We began with an 88-residue minibinder set against an AsnC family transcriptional regulator from Flavobacteriaceae.

The target sequence: MENLDNTDLQILKQLQQDSNISIKDLAAKLFLTATPVYERIKRLEREGYIMKYVALLDKKKLNRGMTVFCNVRLKEHAKNVGANFVKDIVALPEIIECYNIAGDYDFMLKILVADMASYQDFVMNKLSTIENIGNTQSVFVMGEIKHSTELSF

The starting design: SFHIFRLNIDSSLTEAEARLFFLLIFQAYDLFLRYLKFREENPDGSGSPELEALKAEARRLLAVFEREAGDHPNMRDVLEFLRHVISQ

Computed backbone of the complex, before any changes:
């Protein structure tokens, strides 16, 4: 944050709410002209504060309404075995997040599928083909209370 | 009350056992969603025909789970939920 001034933070705050806003409209909100706002956005992109722009999609409307967190314990914990597991996991599009975690399990996966039948098929026919999985624990999401990508400033 | 559905799969389960447990979990999960909807619409409801239908299904599923899965640790949360519905 040392390299960000208040104007930079206001730009980031506004873009997190609506990145489809025109430079003209964003500049008006900040009491600036368009050129300095454009130059700041390009610097924020270049310096990596803004990583990329993506649309947020409605999972239920796109038939991906079931979220499952799957905890995985590997049989072996040798360094190259974990790397092979990660490579196999990254290739599965149903898995949208994968975390290496502490405790009784080694990884936590966030999986999006259409329904329980689709989840069963995924586990039995895709996940089960990955070598070195010892135990899994499927934790079914009963409701999504809060989901946000926003950083607070 | 808050219920967590967990399904543990490990190397001790055969493929046939895992498929059976998924089938049983699938039916219990469907019942759970219908029970949650009922309670959202009827927070303190009792004695209704709809509740009695949910309890009857819970009893049938419980009997199937106990016969097919026994007291397997992987089914503990599901069995607790089914017993909860029956006690309502």
């Amino acid at each position: 944050m040392e390299n960000l001034d208040n104007t930079d933070l206001q730009i980031l705050k506004q873009l997190q709410q609506d990145s489809n806003i025109s430079i003209k409209d964003l500049a008006a909100k900040l009491f600036l002209t368009a050129t300095p706002v454009y130059e700041r956005i390009k610097r924020l992109e270049r310096e990596g504060y803004i990583m990329k722009y993506v649309a947020l999609l409605d999972k239920k409307k796109l038939n991906r309404g079931m979220t499952v967190f799957c905890n995985v314990r590997l049989k072996e914990h040798a360094k190259n075995v974990g790397a092979n597991f990660v490579k196999d996991i990254v290739a599965l599009p149903e898995i949208i997040e994968c975390y290496n975690i502490a405790g009784d399990y080694d990884f936590m996966l966030k999986i999006l599928v259409a329904d329980m039948a689709s989840y069963q098929d995924f586990v039995m026919n895709k996940l089960s083909t990955i070598e070195n999985i010892g135990n899994t624990q499927s934790v079914f999401v009963m409701g999504e209370i809060k989901h946000s990508t926003e950083l607070s400033f | 009350s808050f219920h967590i559905f967990r399904l543990n799969i490990d190397s001790s389960l055969t493929e046939a056992e895992a498929r059976l447990f998924f089938l049983l979990i699938f039916q219990a999960y469907d019942l759970f969603l219908r029970y949650l909807k009922f309670r959202e619409e009827n927070p303190d409801g009792s004695g209704s025909p709809e509740l009695e239908a949910l309890k009857a299904e819970a009893r049938r599923l419980l009997a199937v789970f106990e016969r097919e899965a026994g007291d397997h640790p992987n089914m503990r949360d599901v069995l607790e939920f089914l017993r909860h519905v029956i006690s309502q």

All the structures here were modeled, so every effect on binding should be taken as a prediction rather than a measurement.

The binder sat on the target in two ways. Its first strand lay along a target strand, with binder F5, L7 and I9 making backbone hydrogen bonds to target F140, S138 and T136, respectively. The side chains of F5 and L7 rested against target F140, while binder R6 and N8 met target Q137.

Alongside that strand, the binder's first helix covered a largely hydrophobic surface. Its E15 and A18 touched target M124, and its F22 lay against Y119, Q120, V123 and M124 on a target helix. Farther along, binder I25 met target F140, binder F26 met target M116, and binder F32 met target M142. Binder Y29 nestled among target M66, M116 and M142 and hydrogen-bonded to the backbone of target V141.

Each variant was compared with the best design up to that point, which I'll call the reference. At the outset, that was the starting design.

## Variant 1: L7→Y

Replacing the leucine in the binder's first strand, L7→Y, was predicted to weaken binding. Leucine had made a backbone hydrogen bond with target S138 and leaned against target F140. With tyrosine, the binder could not be placed reliably, so there were no new contacts to interpret. The larger, stiffer side chain may have fitted poorly beside F140. Leucine stayed.

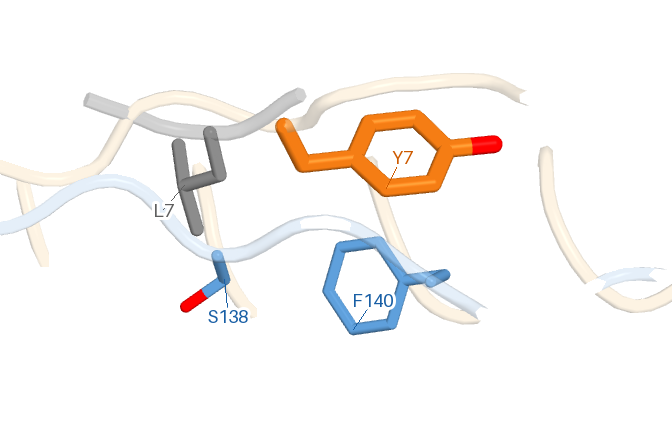
L7→Y near target S138 and F140, with the variant overlaid on the earlier design's pose; the old side chain is gray, the new one orange and the target residues blue. These views use one predicted model apiece and draw its polar contacts as dashes; the text follows the consensus of the predictions, so the two can differ.

## Variant 2: E15→L

In the binder's first helix, E15→L was predicted to diminish binding. Glutamate had rested against target M124, and you might expect leucine to make a better neighbor for methionine. Yet the variant had no dependable modeled position on the target. Perhaps this site favored a polar or charged group, although the contacts did not show why. The reference kept E15.

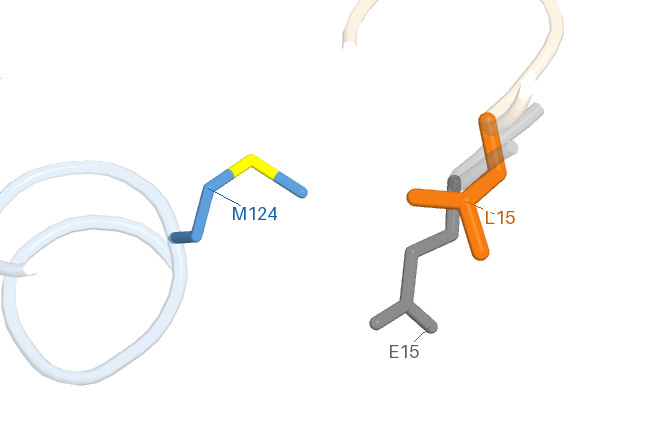
The binder's E15→L replacement beside target M124.

## Variant 3: A18→I

About a turn along the same helix, A18→I was predicted to strengthen binding greatly. Alanine and isoleucine both contacted target M124, but isoleucine offered much more nonpolar surface, and it plausibly filled space that alanine's methyl group had left open. Binder F22 lost its own contact with M124, a loss the design apparently could afford. This variant became the reference, and I18 was carried forward.

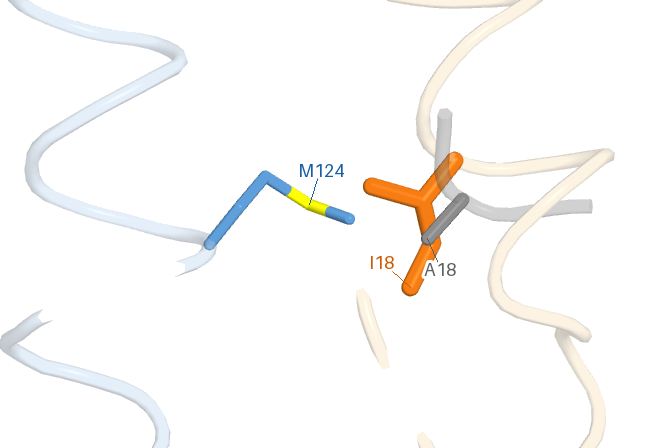
A18→I on the binder, shown with target M124.

## Variant 4: R6→N

Back on the binder strand, R6→N was predicted to weaken binding. Arginine had lain against target Q137, and asparagine did too, so the contacts alone did not explain the result. Asparagine is shorter and generally less comfortable in a strand, and either property could have mattered in a segment that paired directly with the target. Arginine was retained.

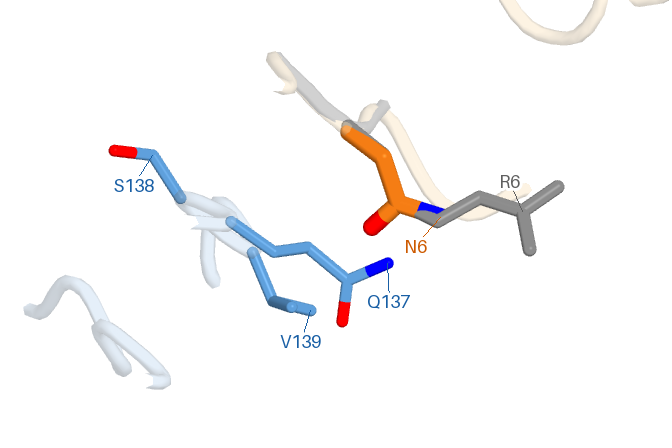
The binder's R6→N replacement with target Q137, S138 and V139.

## Variant 5: S1→Q

At the binder's amino terminus, S1→Q was predicted to leave binding about the same. This loop position made no lasting contact with the target as either serine or glutamine. Exchanging polar side chains away from the interface presumably gave the target little to respond to, and the reference kept serine.

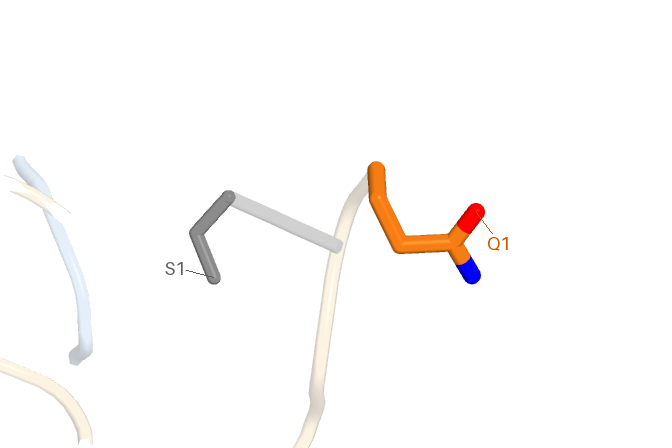
S1→Q, with the old binder overlaid on the new pose and no target residue near enough to draw.

## Variant 6: L7→E

The strand replacement L7→E was predicted to diminish binding sharply. Like leucine, glutamate made the backbone hydrogen bond to target S138 and touched target F140. The likely difference was chemical: a carboxylate is costly to withdraw from water, and a phenylalanine ring offers little in return. Notice that a contact could persist without being favorable. The replacement was dropped.

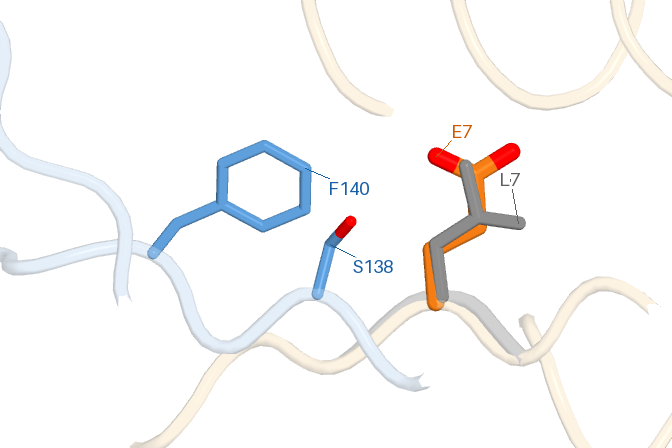
L7→E on the binder, alongside target S138 and F140.

## Variant 7: F32→V

Farther down the binder's first helix, F32→V was predicted to weaken binding. Valine still reached target M142, as phenylalanine had. It may have given up the ring's broad contact while continuing to occupy the site, and its branching near the backbone tends to suit helices poorly. The contacts could not separate those possibilities. The reference was unchanged.

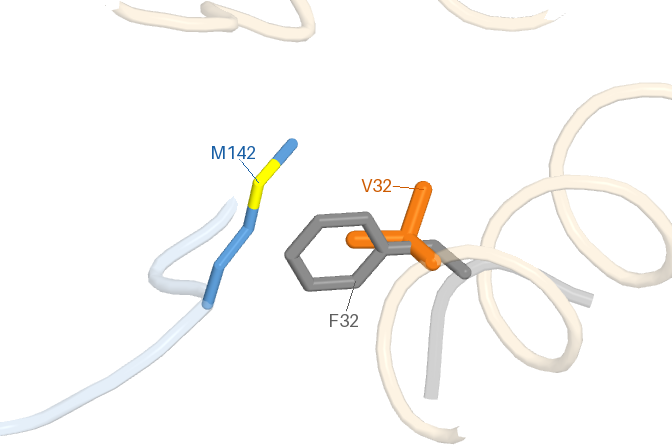
The binder's F32→V replacement next to target M142.

## Variant 8: F26→Y

Adding a hydroxyl in the middle of that helix, F26→Y, was predicted to make little difference to binding. Both rings lay against target M116. Tyrosine preserved roughly the same bulk and shape, and its hydroxyl found no hydrogen-bonding partner on the target, which probably accounted for the even result. It was not carried forward.

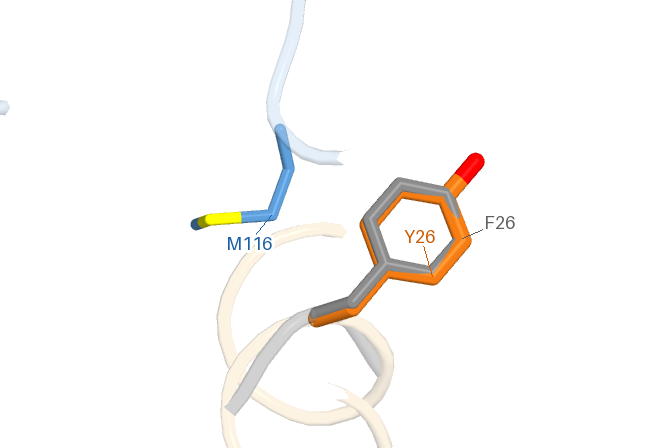
F26→Y on the binder, with target M116.

## Variant 9: F5→E

On the binder strand, F5→E was predicted to weaken binding severely. In the reference, F5 touched both F140 and M142 of the target. Glutamate preserved the backbone hydrogen bond to F140 and still reached M142, but it no longer nestled against F140. Losing that aromatic contact and bringing a charge to a nonpolar patch probably both contributed. F5 stayed.

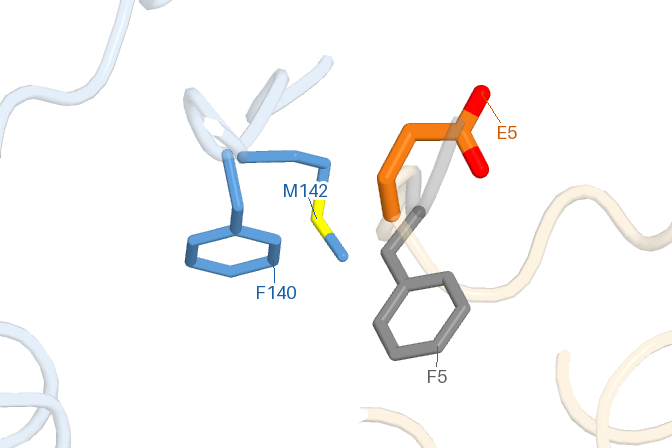
The binder's F5→E replacement near target F140 and M142.

## Variant 10: F22→N

The helix replacement F22→N was predicted to diminish binding greatly. The binder's phenylalanine had spread across Y119, Q120 and V123 on the target helix. With asparagine, the arrangement of the complex became uncertain. A small polar amide probably could not stand in for that broad hydrophobic ring, suggesting that F22 served as an anchor. The reference retained it.

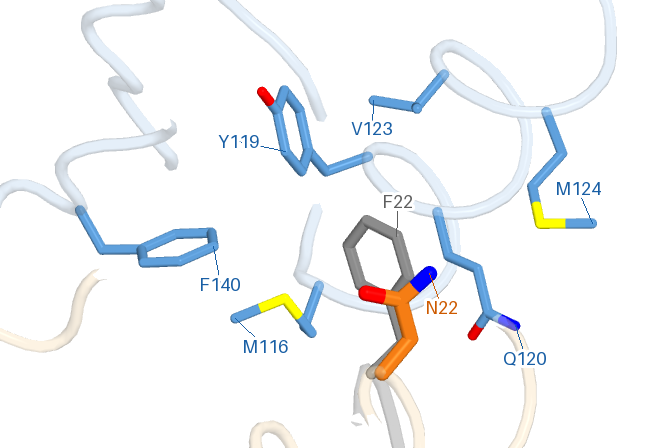
F22→N on the binder, among target M116, Y119, Q120, V123, M124 and F140.

## Variant 11: L7→F

Putting phenylalanine into the binder strand, L7→F, was predicted to diminish binding. The backbone bond to target S138 and the contact with target F140 both survived, and the side chain remained hydrophobic. Taken with tyrosine and glutamate, this suggested that position 7 needed the shape of leucine as well as its nonpolar character. Leucine again stayed.

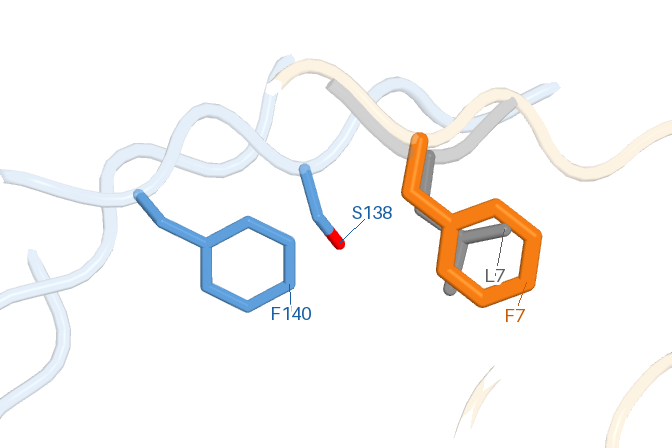
The binder's L7→F replacement with target S138 and F140.

## Variant 12: F26→G

Removing a side chain from the binder helix, F26→G, was predicted to boost binding. Phenylalanine had rested against target M116, whereas glycine only grazed it. Less contact did not by itself explain a gain, particularly as glycine usually destabilizes helices. One reading was that a ring here, whether phenylalanine or tyrosine, crowded M116 and hindered the helix from settling. This variant became the reference, carrying I18 and G26.

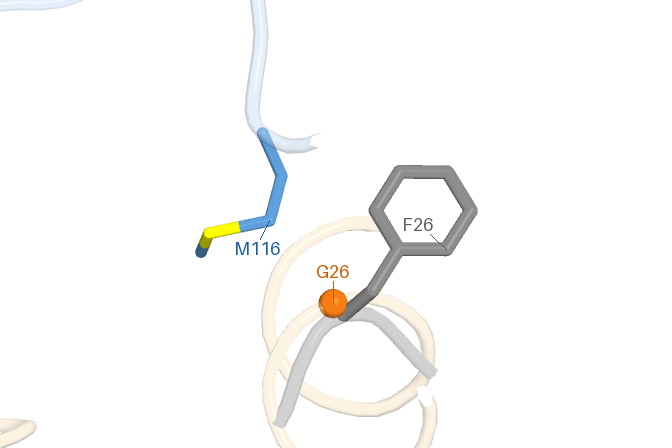
F26→G on the binder, beside target M116.

## Variant 13: F32→A

In the same helix, F32→A was predicted to strengthen binding. Alanine hardly reached target M142, which phenylalanine had contacted, but look at its neighbors. Binder L33 and L36 now met M142, and binder Y29 gained contact with target F140.

Clearing the site may have let those residues close in. Valine might have been too bulky to allow that, or less suited to the helix, although it was tried while F26 was still present. A32 joined I18 and G26 in the new reference.

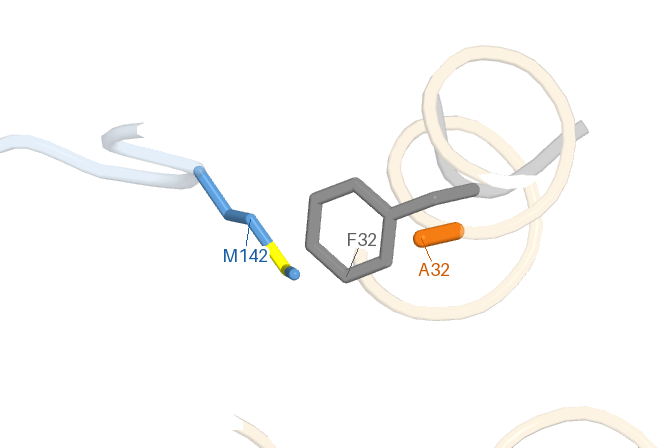
The binder's F32→A replacement beside target M142.

## Variant 14: G26→S

With G26→S in the binder helix, binding was predicted to hold about steady. Serine restored a contact with target M116, which glycine had scarcely reached, but brought no clear benefit. This fitted the idea that smallness mattered more at position 26 than touching M116 did. The reference kept glycine.

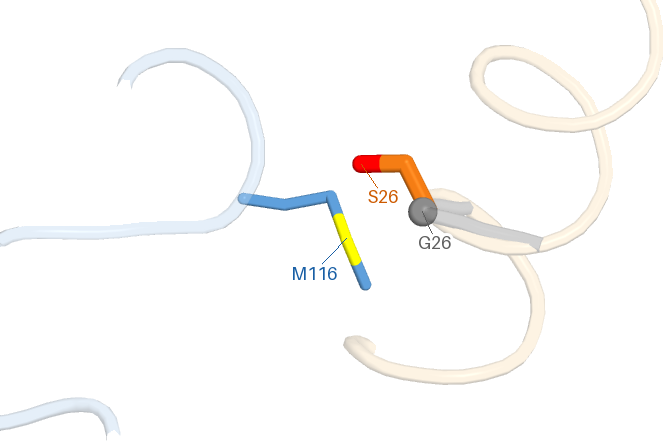
G26→S on the binder, shown with target M116.

## Variant 15: E15→D

Shortening an acidic side chain in the binder helix, E15→D, was predicted to leave binding essentially unchanged. Aspartate maintained glutamate's contact with target M124 as well as its negative charge. Set beside the earlier leucine variant, this hinted that polarity or charge counted for more than length here. E15 remained.

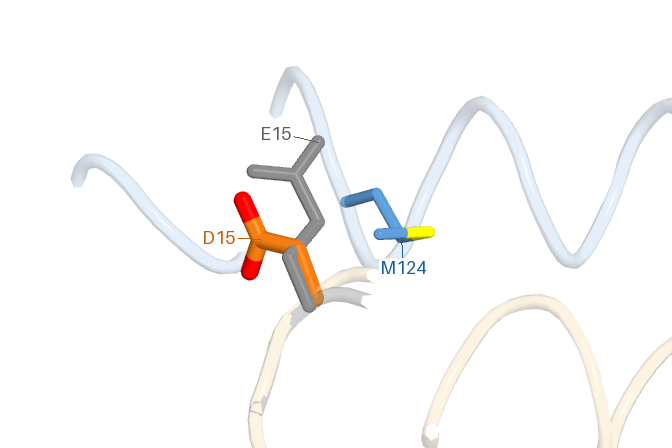
The binder's E15→D replacement next to target M124.

## Variant 16: F5→Y

The strand replacement F5→Y was predicted to weaken binding. Tyrosine kept the binder's backbone hydrogen bond to target F140 and its contacts with target F140 and M142, so no missing partner explained the decline. As with glutamate, a polar group may have been unwelcome against this nonpolar patch. Phenylalanine was kept.

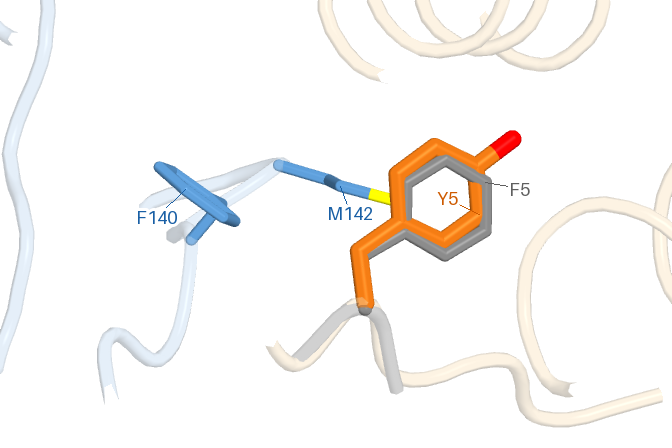
F5→Y on the binder, with target F140 and M142.

## Variant 17: L33→Q

In the binder's first helix, L33→Q was predicted neither to boost nor to diminish binding appreciably. Leucine had made a nonpolar contact with target M142, while glutamine hydrogen-bonded to that residue's backbone instead. The new interaction may have roughly repaid the loss of the old one. The reference kept leucine.

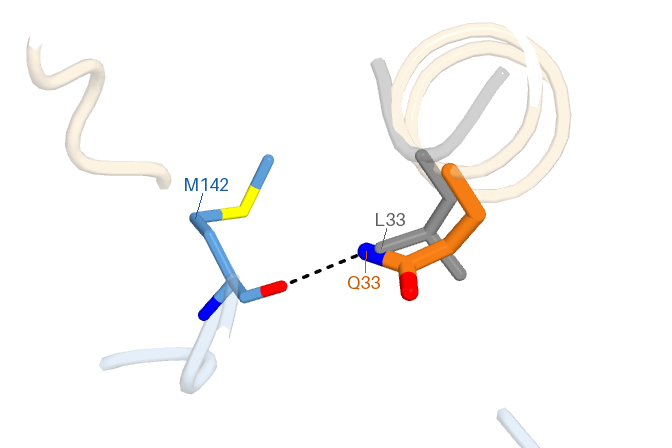
The binder's L33→Q replacement near target M142.

## The best design and the target's preferences

The best design carried A18→I, F26→G and F32→A. Together, these replacements were predicted to strengthen binding greatly over the starting design, and the interface was modeled with confidence.

Its sequence: SFHIFRLNIDSSLTEAEIRLFFLLIGQAYDLALRYLKFREENPDGSGSPELEALKAEARRLLAVFEREAGDHPNMRDVLEFLRHVISQ

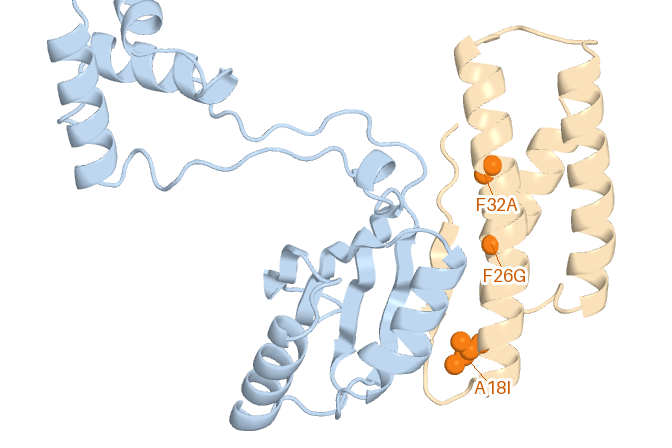
The whole final complex, with the target in pale blue, the binder in pale orange and side chains that differ from the start as orange spheres.

So what did this target want from a binder? The predictions favored a strand paired with target T136, S138 and F140, carrying phenylalanine at binder position 5 and leucine at 7. Glutamate was the replacement most to avoid at both, and even tyrosine at 5 or an aromatic ring at 7 was disfavored. At binder position 6, arginine was preferred to asparagine.

On the binder helix, the predictions favored isoleucine over alanine at 18, against target M124, and a hydrophobic ring over a small amide at 22, against target Y119, Q120 and V123. Position 15 accepted either acidic residue but fared worse with leucine. Binder Y29 remained extensively engaged with the target, though no variant tested it.

Elsewhere, the predictions favored leaving room: glycine or serine at binder position 26, opposite target M116, and alanine rather than phenylalanine or valine at 32. Target M142 was then met by binder L36 and by either leucine or glutamine at 33. The favored binder placed its hydrophobic bulk at positions 5, 7, 18 and 22, and stayed small at 26 and 32.